The binder covers a largely β-stranded surface of the group-specific protein from the Bacillus cereus group. One binder strand pairs with an exposed target strand, a helix lies across the neighbouring side chains, and a binder loop meets the target's loops. Every structure and outcome here comes from computation, and nothing has been measured.

Target sequence: MAVYKVEFSYDSGNSAYVLVETDMTHVQITNHFGNKLTDCAAIGYVREGQSRILALNNVTSITIALLTTAPNAVNIKDFIYYGK

Starting minibinder, 76 residues: GGEHTINVGGKPFVIEVNDFDPDDEDRVKNLSRFAVAFFYEEFKGVSEKERKKLLKEFIKELEKFFEELKEKKKNQ

Computed backbone of the complex, before any changes:
């Protein structure tokens, strides 16, 4: 298992991120979330007891970094995707 | 960006938006539909009667959220 920070950059220069635990390689997780930007308007997940919805409207790029430590990462299998 | 928390049935729901236009009715409708779908996932173990009650509360809070976004847009 590895932990990645998946950061979504928006038109305004704002960003949002999710912390993802997965067996995927960096290339695989990049392709996974790149495809979700194309197909999905939002992602849903639970973190620290909170049901969270992140809107992907106007995301222009993603940046993915492998982390050495990241408590409370969400397993990639537990994300819910909301189509466009 | 903006975060908004809706507390319903003892569960917090956080909606995070960036560069979201609350006057774009199609986007508001889509995000609302997705929020309701997530609500149903979180409350699928609850009776239908209780879920209907909580859904009414959840929708009221969603409408309040979008009205607050409109007020922020006006006051910029």
């Amino acid at each position: 298992m590895a932990v990645y920070k998946v950061e979504f950059s928006y038109d305004s220069g704002n960003s949002a991120y999710v912390l993802v635990e997965t067996d995927m390689t960096h290339v695989q997780i990049t392709n996974h979330f790149g495809n979700k930007l194309t197909d999905c308007a939002a992602i849903g997940y639970v973190r620290e007891g909170q049901s969270r919805i992140l809107a992907l409207n106007n995301v222009t790029s993603i940046t993915i970094a492998l982390l050495t430590t990241a408590p409370n990462a969400v397993n990639i299998k537990d994300f819910i995707y909301y189509g466009k | 960006g903006g975060e908004h928390t809706i507390n319903v049935g003892g569960k917090p729901f956080v909606i995070e938006v960036n560069d979201f236009d609350p006057d774009d009715e199609d986007r508001v409708k889509n995000l609302s539909r997705f929020a309701v779908a997530f609500f149903y996932e979180e409350f699928k173990g609850v009776s239908e009667k209780e879920r209907k009650k909580l859904l009414k509360e959840f929708i009221k809070e969603l409408e309040k959220f979008f009205e607050e976004l409109k007020e922020k847009k006006k006051n910029q």

Swaps are always in the binder. Each candidate is compared with the baseline, the best design so far, which at first is the starting sequence.

Do Val14→His and Ile15→Phe confer improved recognition of the target?

Prediction: No, recognition worsens greatly. In the baseline's pairing strand, Val14 makes backbone hydrogen bonds with target Ser51 and Ile53 and rests against Gln50 and Arg52, while binder Ile15 only grazes Ile53. The candidate cannot be placed reliably, perhaps because the bulkier rings disturb the pairing.

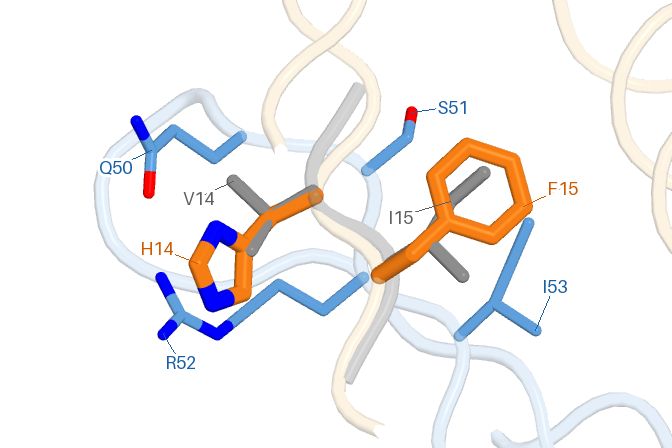
Val14→His and Ile15→Phe beside target Gln50, Ser51, Arg52 and Ile53, with old side chains gray, new ones orange and target residues blue. These views use one predicted model apiece and draw its polar contacts as dashes; only those that persist from model to model count as bonds in the text.

What would you expect if Ile15→Tyr and Leu31→Glu were applied to the binder?

Prediction: Expect much weaker binding. Strand residue Ile15 and helix residue Leu31 only brush target Ile53, with Leu31 also near target Ala55, yet no dependable complex emerges. A charge beside these nonpolar groups may be costly, though the tyrosine could also be responsible.

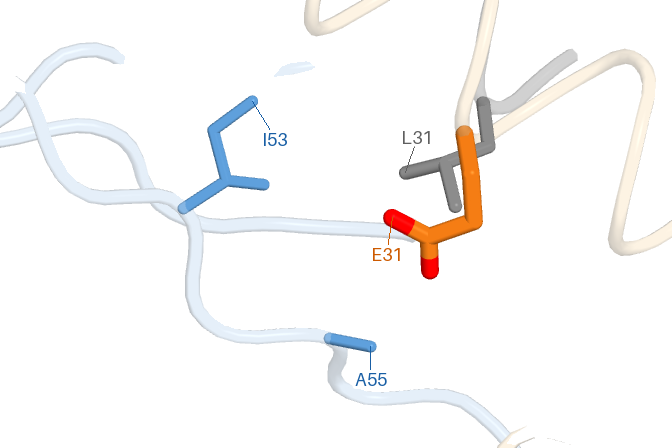
Leu31→Glu near target Ile53 and Ala55.

Should I prioritize Asp19→Tyr when choosing which binders to make?

Prediction: No, deprioritize it; computed binding falls sharply. Loop residue Asp19 hydrogen-bonds to the side chain and backbone of target Ser12, and its own backbone bonds to target Asn58. With tyrosine, the binder finds no convincing placement, suggesting that this polar site needs a compact hydrogen-bond acceptor.

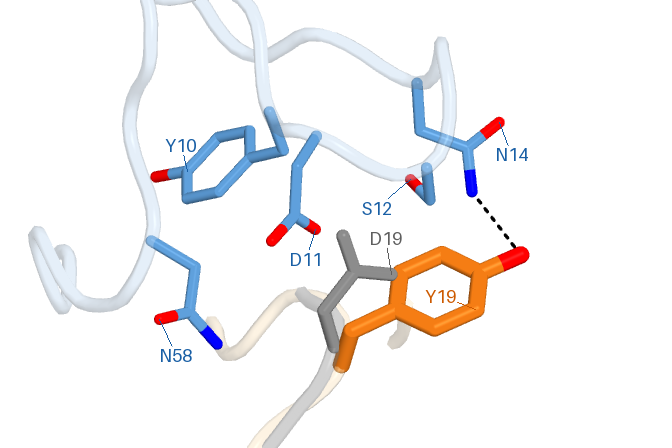
Asp19→Tyr among target Tyr10, Asp11, Ser12, Asn14 and Asn58.

Would Pro12→Thr leave the binder binding any differently from the baseline?

Prediction: Yes, much more strongly. Both residues lie against target Gln50 and pair with the backbone of target Ser51, so the contacts do not explain the gain. Threonine may simply suit a β-strand better than proline does. This candidate becomes the baseline.

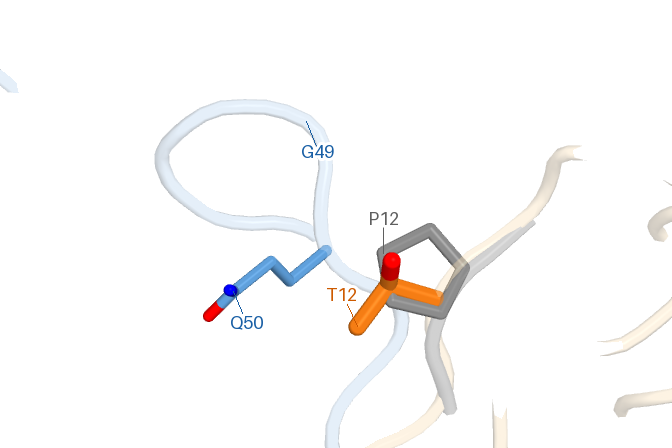
Pro12→Thr beside target Gly49 and Gln50.

Do Asn18→Ile and Phe38→His improve recognition of the target?

Prediction: No, recognition is far poorer. Helix residue Phe38 spans a broad target patch including Gly44, Tyr45, Val46, Ile53 and Ile80. Histidine hydrogen-bonds to target Ser51 and Tyr82 but covers less, plausibly a poor trade on a largely nonpolar surface. In the loop, Ile18 keeps target Tyr10 but loses Asn14, and binder Asp19 loosens its hold.

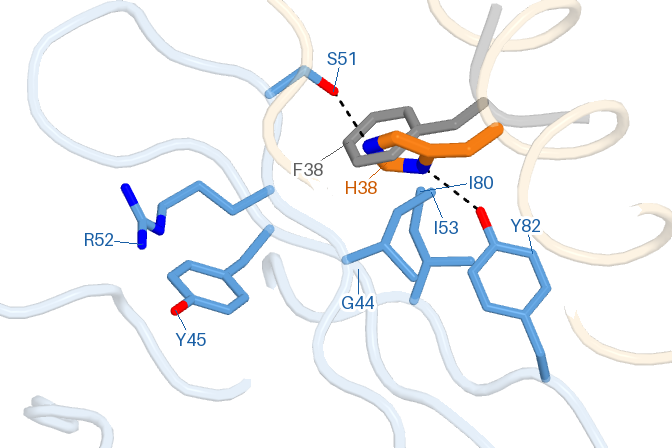
Phe38→His against target Gly44, Tyr45, Ser51, Ile53, Ile80 and Tyr82.

What would you expect from Thr12→Ser together with Phe34→Tyr?

Prediction: Weaker binding is likely. Ser12 exchanges packing against target Gln50 for a hydrogen bond to it. On the helix, Tyr34 still touches target Ala41, Ala42 and Tyr82 and adds a bond to the Gly83 backbone, while binder Phe38 loses target Arg52. The new bonds apparently fail to compensate.

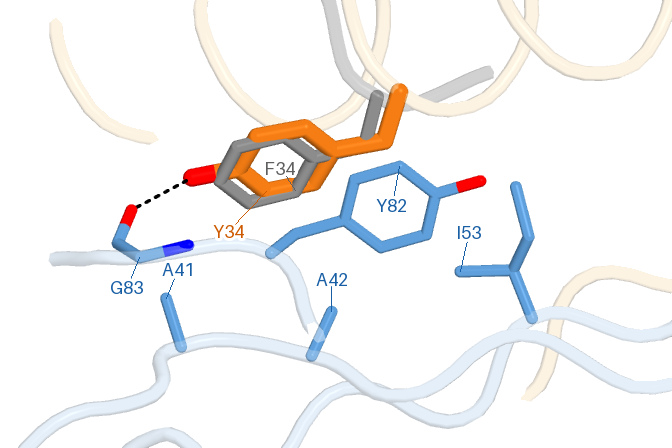
Phe34→Tyr near target Ala41, Ala42, Tyr82 and Gly83.

Should I prioritize a candidate carrying Glu16→Asp and Leu31→Lys?

Prediction: No; modelled binding drops steeply. Glu16 pairs with the backbones of target Ile53 and Ala55, whereas Asp16 keeps only the Ile53 pairing. Binder Asp19 also loses its bonds to target Asp11 and Ser12. Aspartate, a poor strand former, may fray the strand's end, while Lys31 brings a charge close to nonpolar target Ala55.

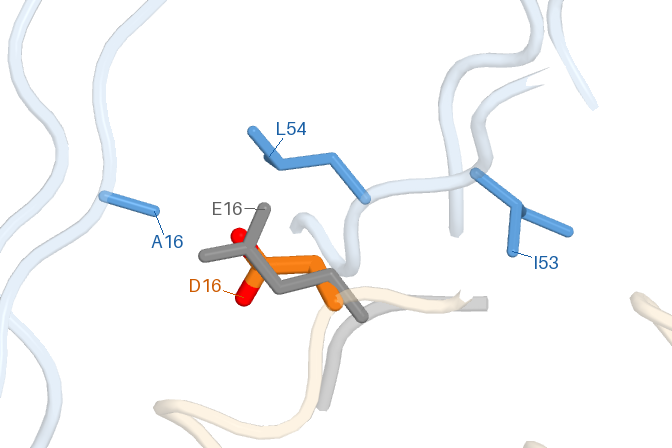
Glu16→Asp beside target Ala16, Ile53 and Leu54.

Would Phe20→Gly with Phe34→Tyr change how the binder holds the target?

Prediction: Yes, it holds far more weakly. Loop residue Phe20 lightly touches target Asn57, and glycine keeps no lasting contact. Tyr34 again reaches target Gly83, but binder Asp19 loses bonds to target Ser12 and Asn58. Glycine may slacken the loop, although neither swap is tested alone.

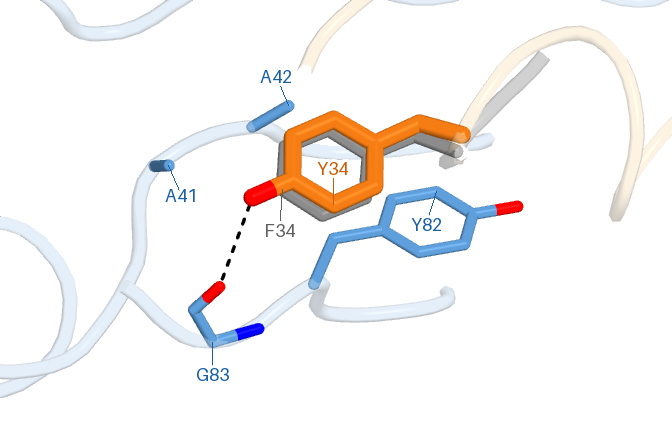
Phe34→Tyr with target Ala41, Ala42, Tyr82 and Gly83.

Do Asn18→His and Arg27→Gln confer improved recognition of the target?

Prediction: Yes, recognition improves. His18 retains target Tyr10 and Asn14, and helix residue Gln27 retains target Asn57. Elsewhere, binder Ile15 and Leu31 settle against target Ile53 and Ala55 respectively, while binder Phe34 shifts and Phe38 sheds some packing. A subtle reseating may help, but the contacts give no clear cause. Both swaps enter the baseline.

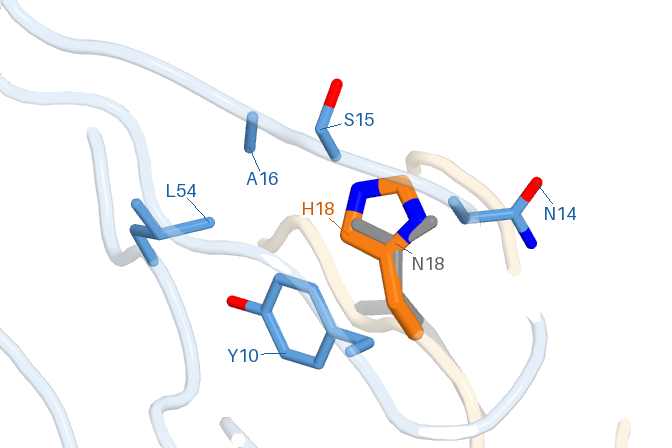
Asn18→His near target Tyr10, Asn14, Ala16 and Leu54.

What would you expect if Ile15→Val were applied to the binder?

Prediction: Expect roughly unchanged binding. Valine touches target Ile53 as isoleucine now does. Both are nonpolar, β-branched strand formers, so the extra carbon seems dispensable. The baseline keeps Ile15.

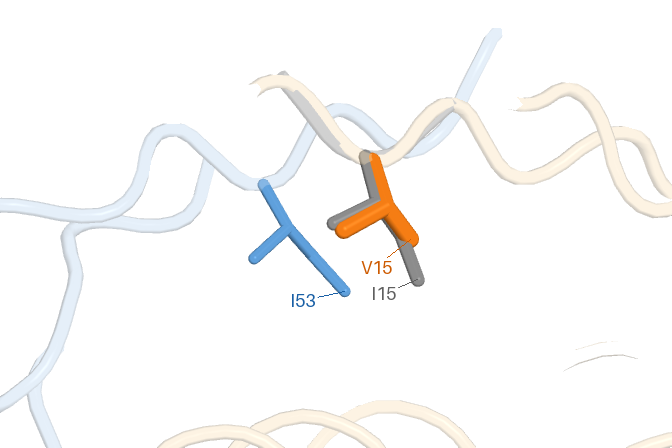
Ile15→Val beside target Ile53.

Should I prioritize Val14→Asp combined with Phe34→Met?

Prediction: No, set it aside; expected binding falls a long way. Val14 sits within the paired strand, and Phe34 now covers a target patch including Ala42, Ile43, Ile53 and Tyr82. The candidate has no trustworthy bound arrangement. As with histidine earlier, replacing Val14 may upset the pairing, but methionine's part is unknown.

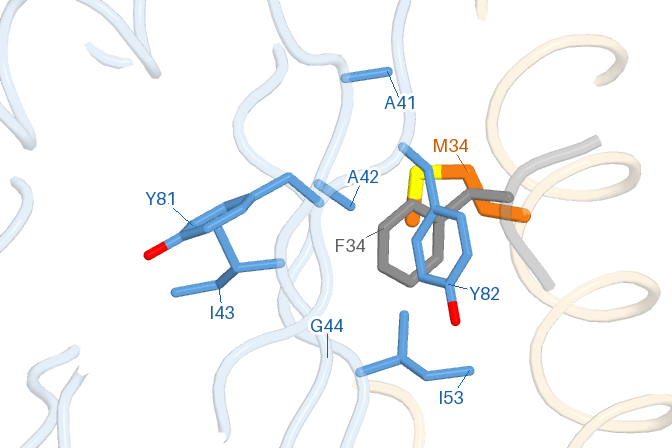
Phe34→Met among target Ala42, Ile43, Gly44, Ile53 and Tyr82.

Would Ala37→Gln make the binder bind any differently from the baseline?

Prediction: No, essentially no differently. Either helix residue leans on target Tyr82 and bonds to it through the binder's backbone, which needs no particular side chain. Binder Gln27 gains a hydrogen bond to target Asn57 without evident benefit. Ala37 stays.

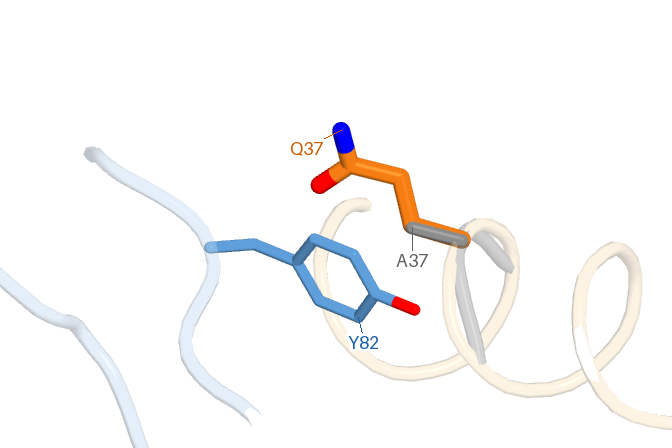
Ala37→Gln beside target Tyr82.

Do Phe34→Pro and Glu42→Gln improve recognition of the target?

Prediction: Yes, recognition is better. Pro34 keeps only target Ala42 and Tyr82 from phenylalanine's patch, and helix residue Gln42 bonds to target Ser51 as glutamate does. Some packing is lost elsewhere, but binder Glu16 gains a salt bridge to target Arg52, and binder Asp19 and Gln27 gain bonds to target Asn14 and Asn57 respectively. Proline often bends helices and may reposition this one, or removing glutamate's charge may help. Both swaps are carried forward.

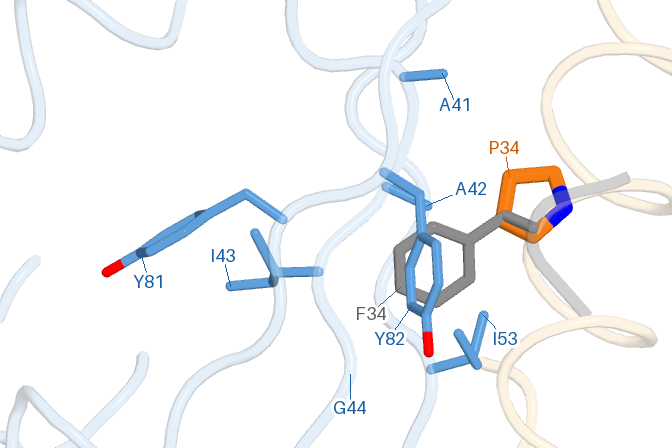
Phe34→Pro near target Ala42, Ile43, Gly44, Ile53 and Tyr82.

What would you expect from Glu3→Asp together with Glu41→Asp?

Prediction: Expect about the same binding. On the first strand, Asp3 preserves the salt bridge to target Arg52. On the helix, Asp41 stays against target Ile80 and adds a hydrogen bond to Tyr82. The shorter acids appear to reach well enough, but neither is adopted.

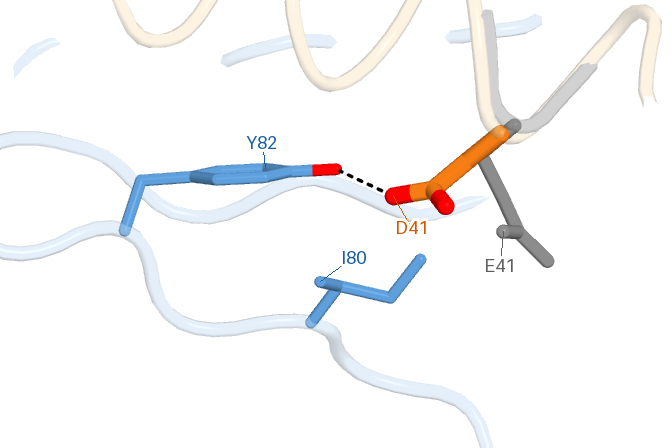
Glu41→Asp beside target Ile80 and Tyr82.

Should I prioritize Asn30→Tyr when choosing which binders to make?

Prediction: There is no particular reason to; computed binding hardly moves. Both residues reach from the helix to target Ala41 and Lys84, so the ring apparently finds nothing extra to grip. The baseline retains Asn30.

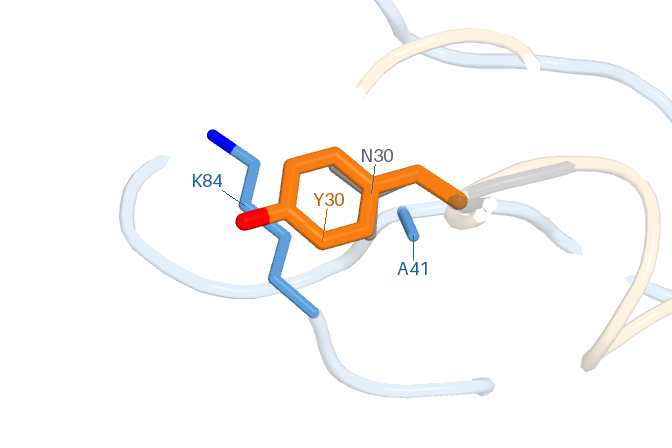
Asn30→Tyr near target Ala41 and Lys84.

Would His18→Asn with Phe38→Leu leave the binder binding any differently?

Prediction: Yes, more weakly. Asn18 keeps histidine's contacts and regains target Asn14, but Leu38 reaches only Ser51 and Ile53 of the broad target patch, and binder Glu41 loses target Ile80. Leucine is probably too small to replace the ring, though the return to asparagine may contribute. Neither swap is kept.

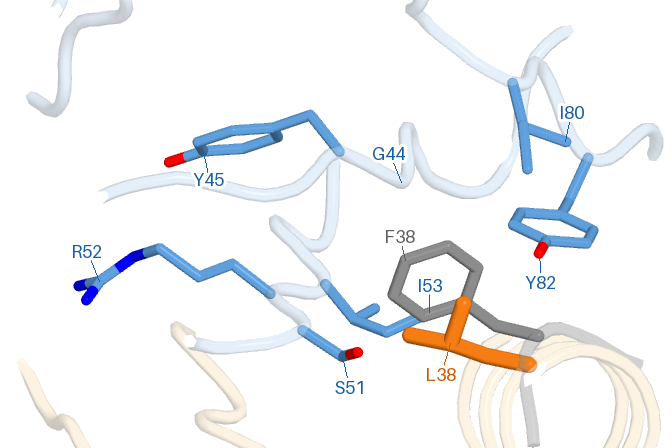
Phe38→Leu against target Gly44, Tyr45, Ser51, Ile53, Ile80 and Tyr82.

The best design overall carries Pro12→Thr, Asn18→His, Arg27→Gln, Phe34→Pro and Glu42→Gln. Its interface is modelled with confidence, and it is predicted to bind far better than the start.

Final sequence: GGEHTINVGGKTFVIEVHDFDPDDEDQVKNLSRPAVAFFYEQFKGVSEKERKKLLKEFIKELEKFFEELKEKKKNQ

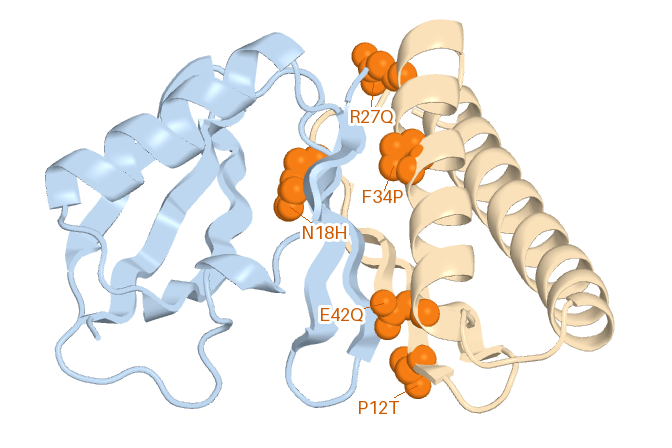
The whole final complex, with the target pale blue, the binder pale orange and side chains that differ from the start as orange spheres.

The predictions favor a binder strand that pairs with target Ser51, Ile53 and Ala55, using threonine at 12, valine at 14, isoleucine or valine at 15 and glutamate at 16. Acids at binder positions 3 and 16 meet target Arg52, Asp19 supplies a small acceptor for target Ser12, and Phe38 lays a broad nonpolar ring across target Gly44, Ile53 and Ile80. Binder His18 with Gln27, and Pro34 with Gln42, are favored as pairs, while positions 30, 37 and 41 tolerate the alternatives tried.

The clearest things to avoid are proline at 12 and tyrosine at 19. On evidence from paired swaps only, the predictions also disfavor histidine or aspartate at 14, aromatics at 15, aspartate at 16, glycine at 20, a charge at 31, tyrosine at 34, and a smaller or more polar side chain at 38.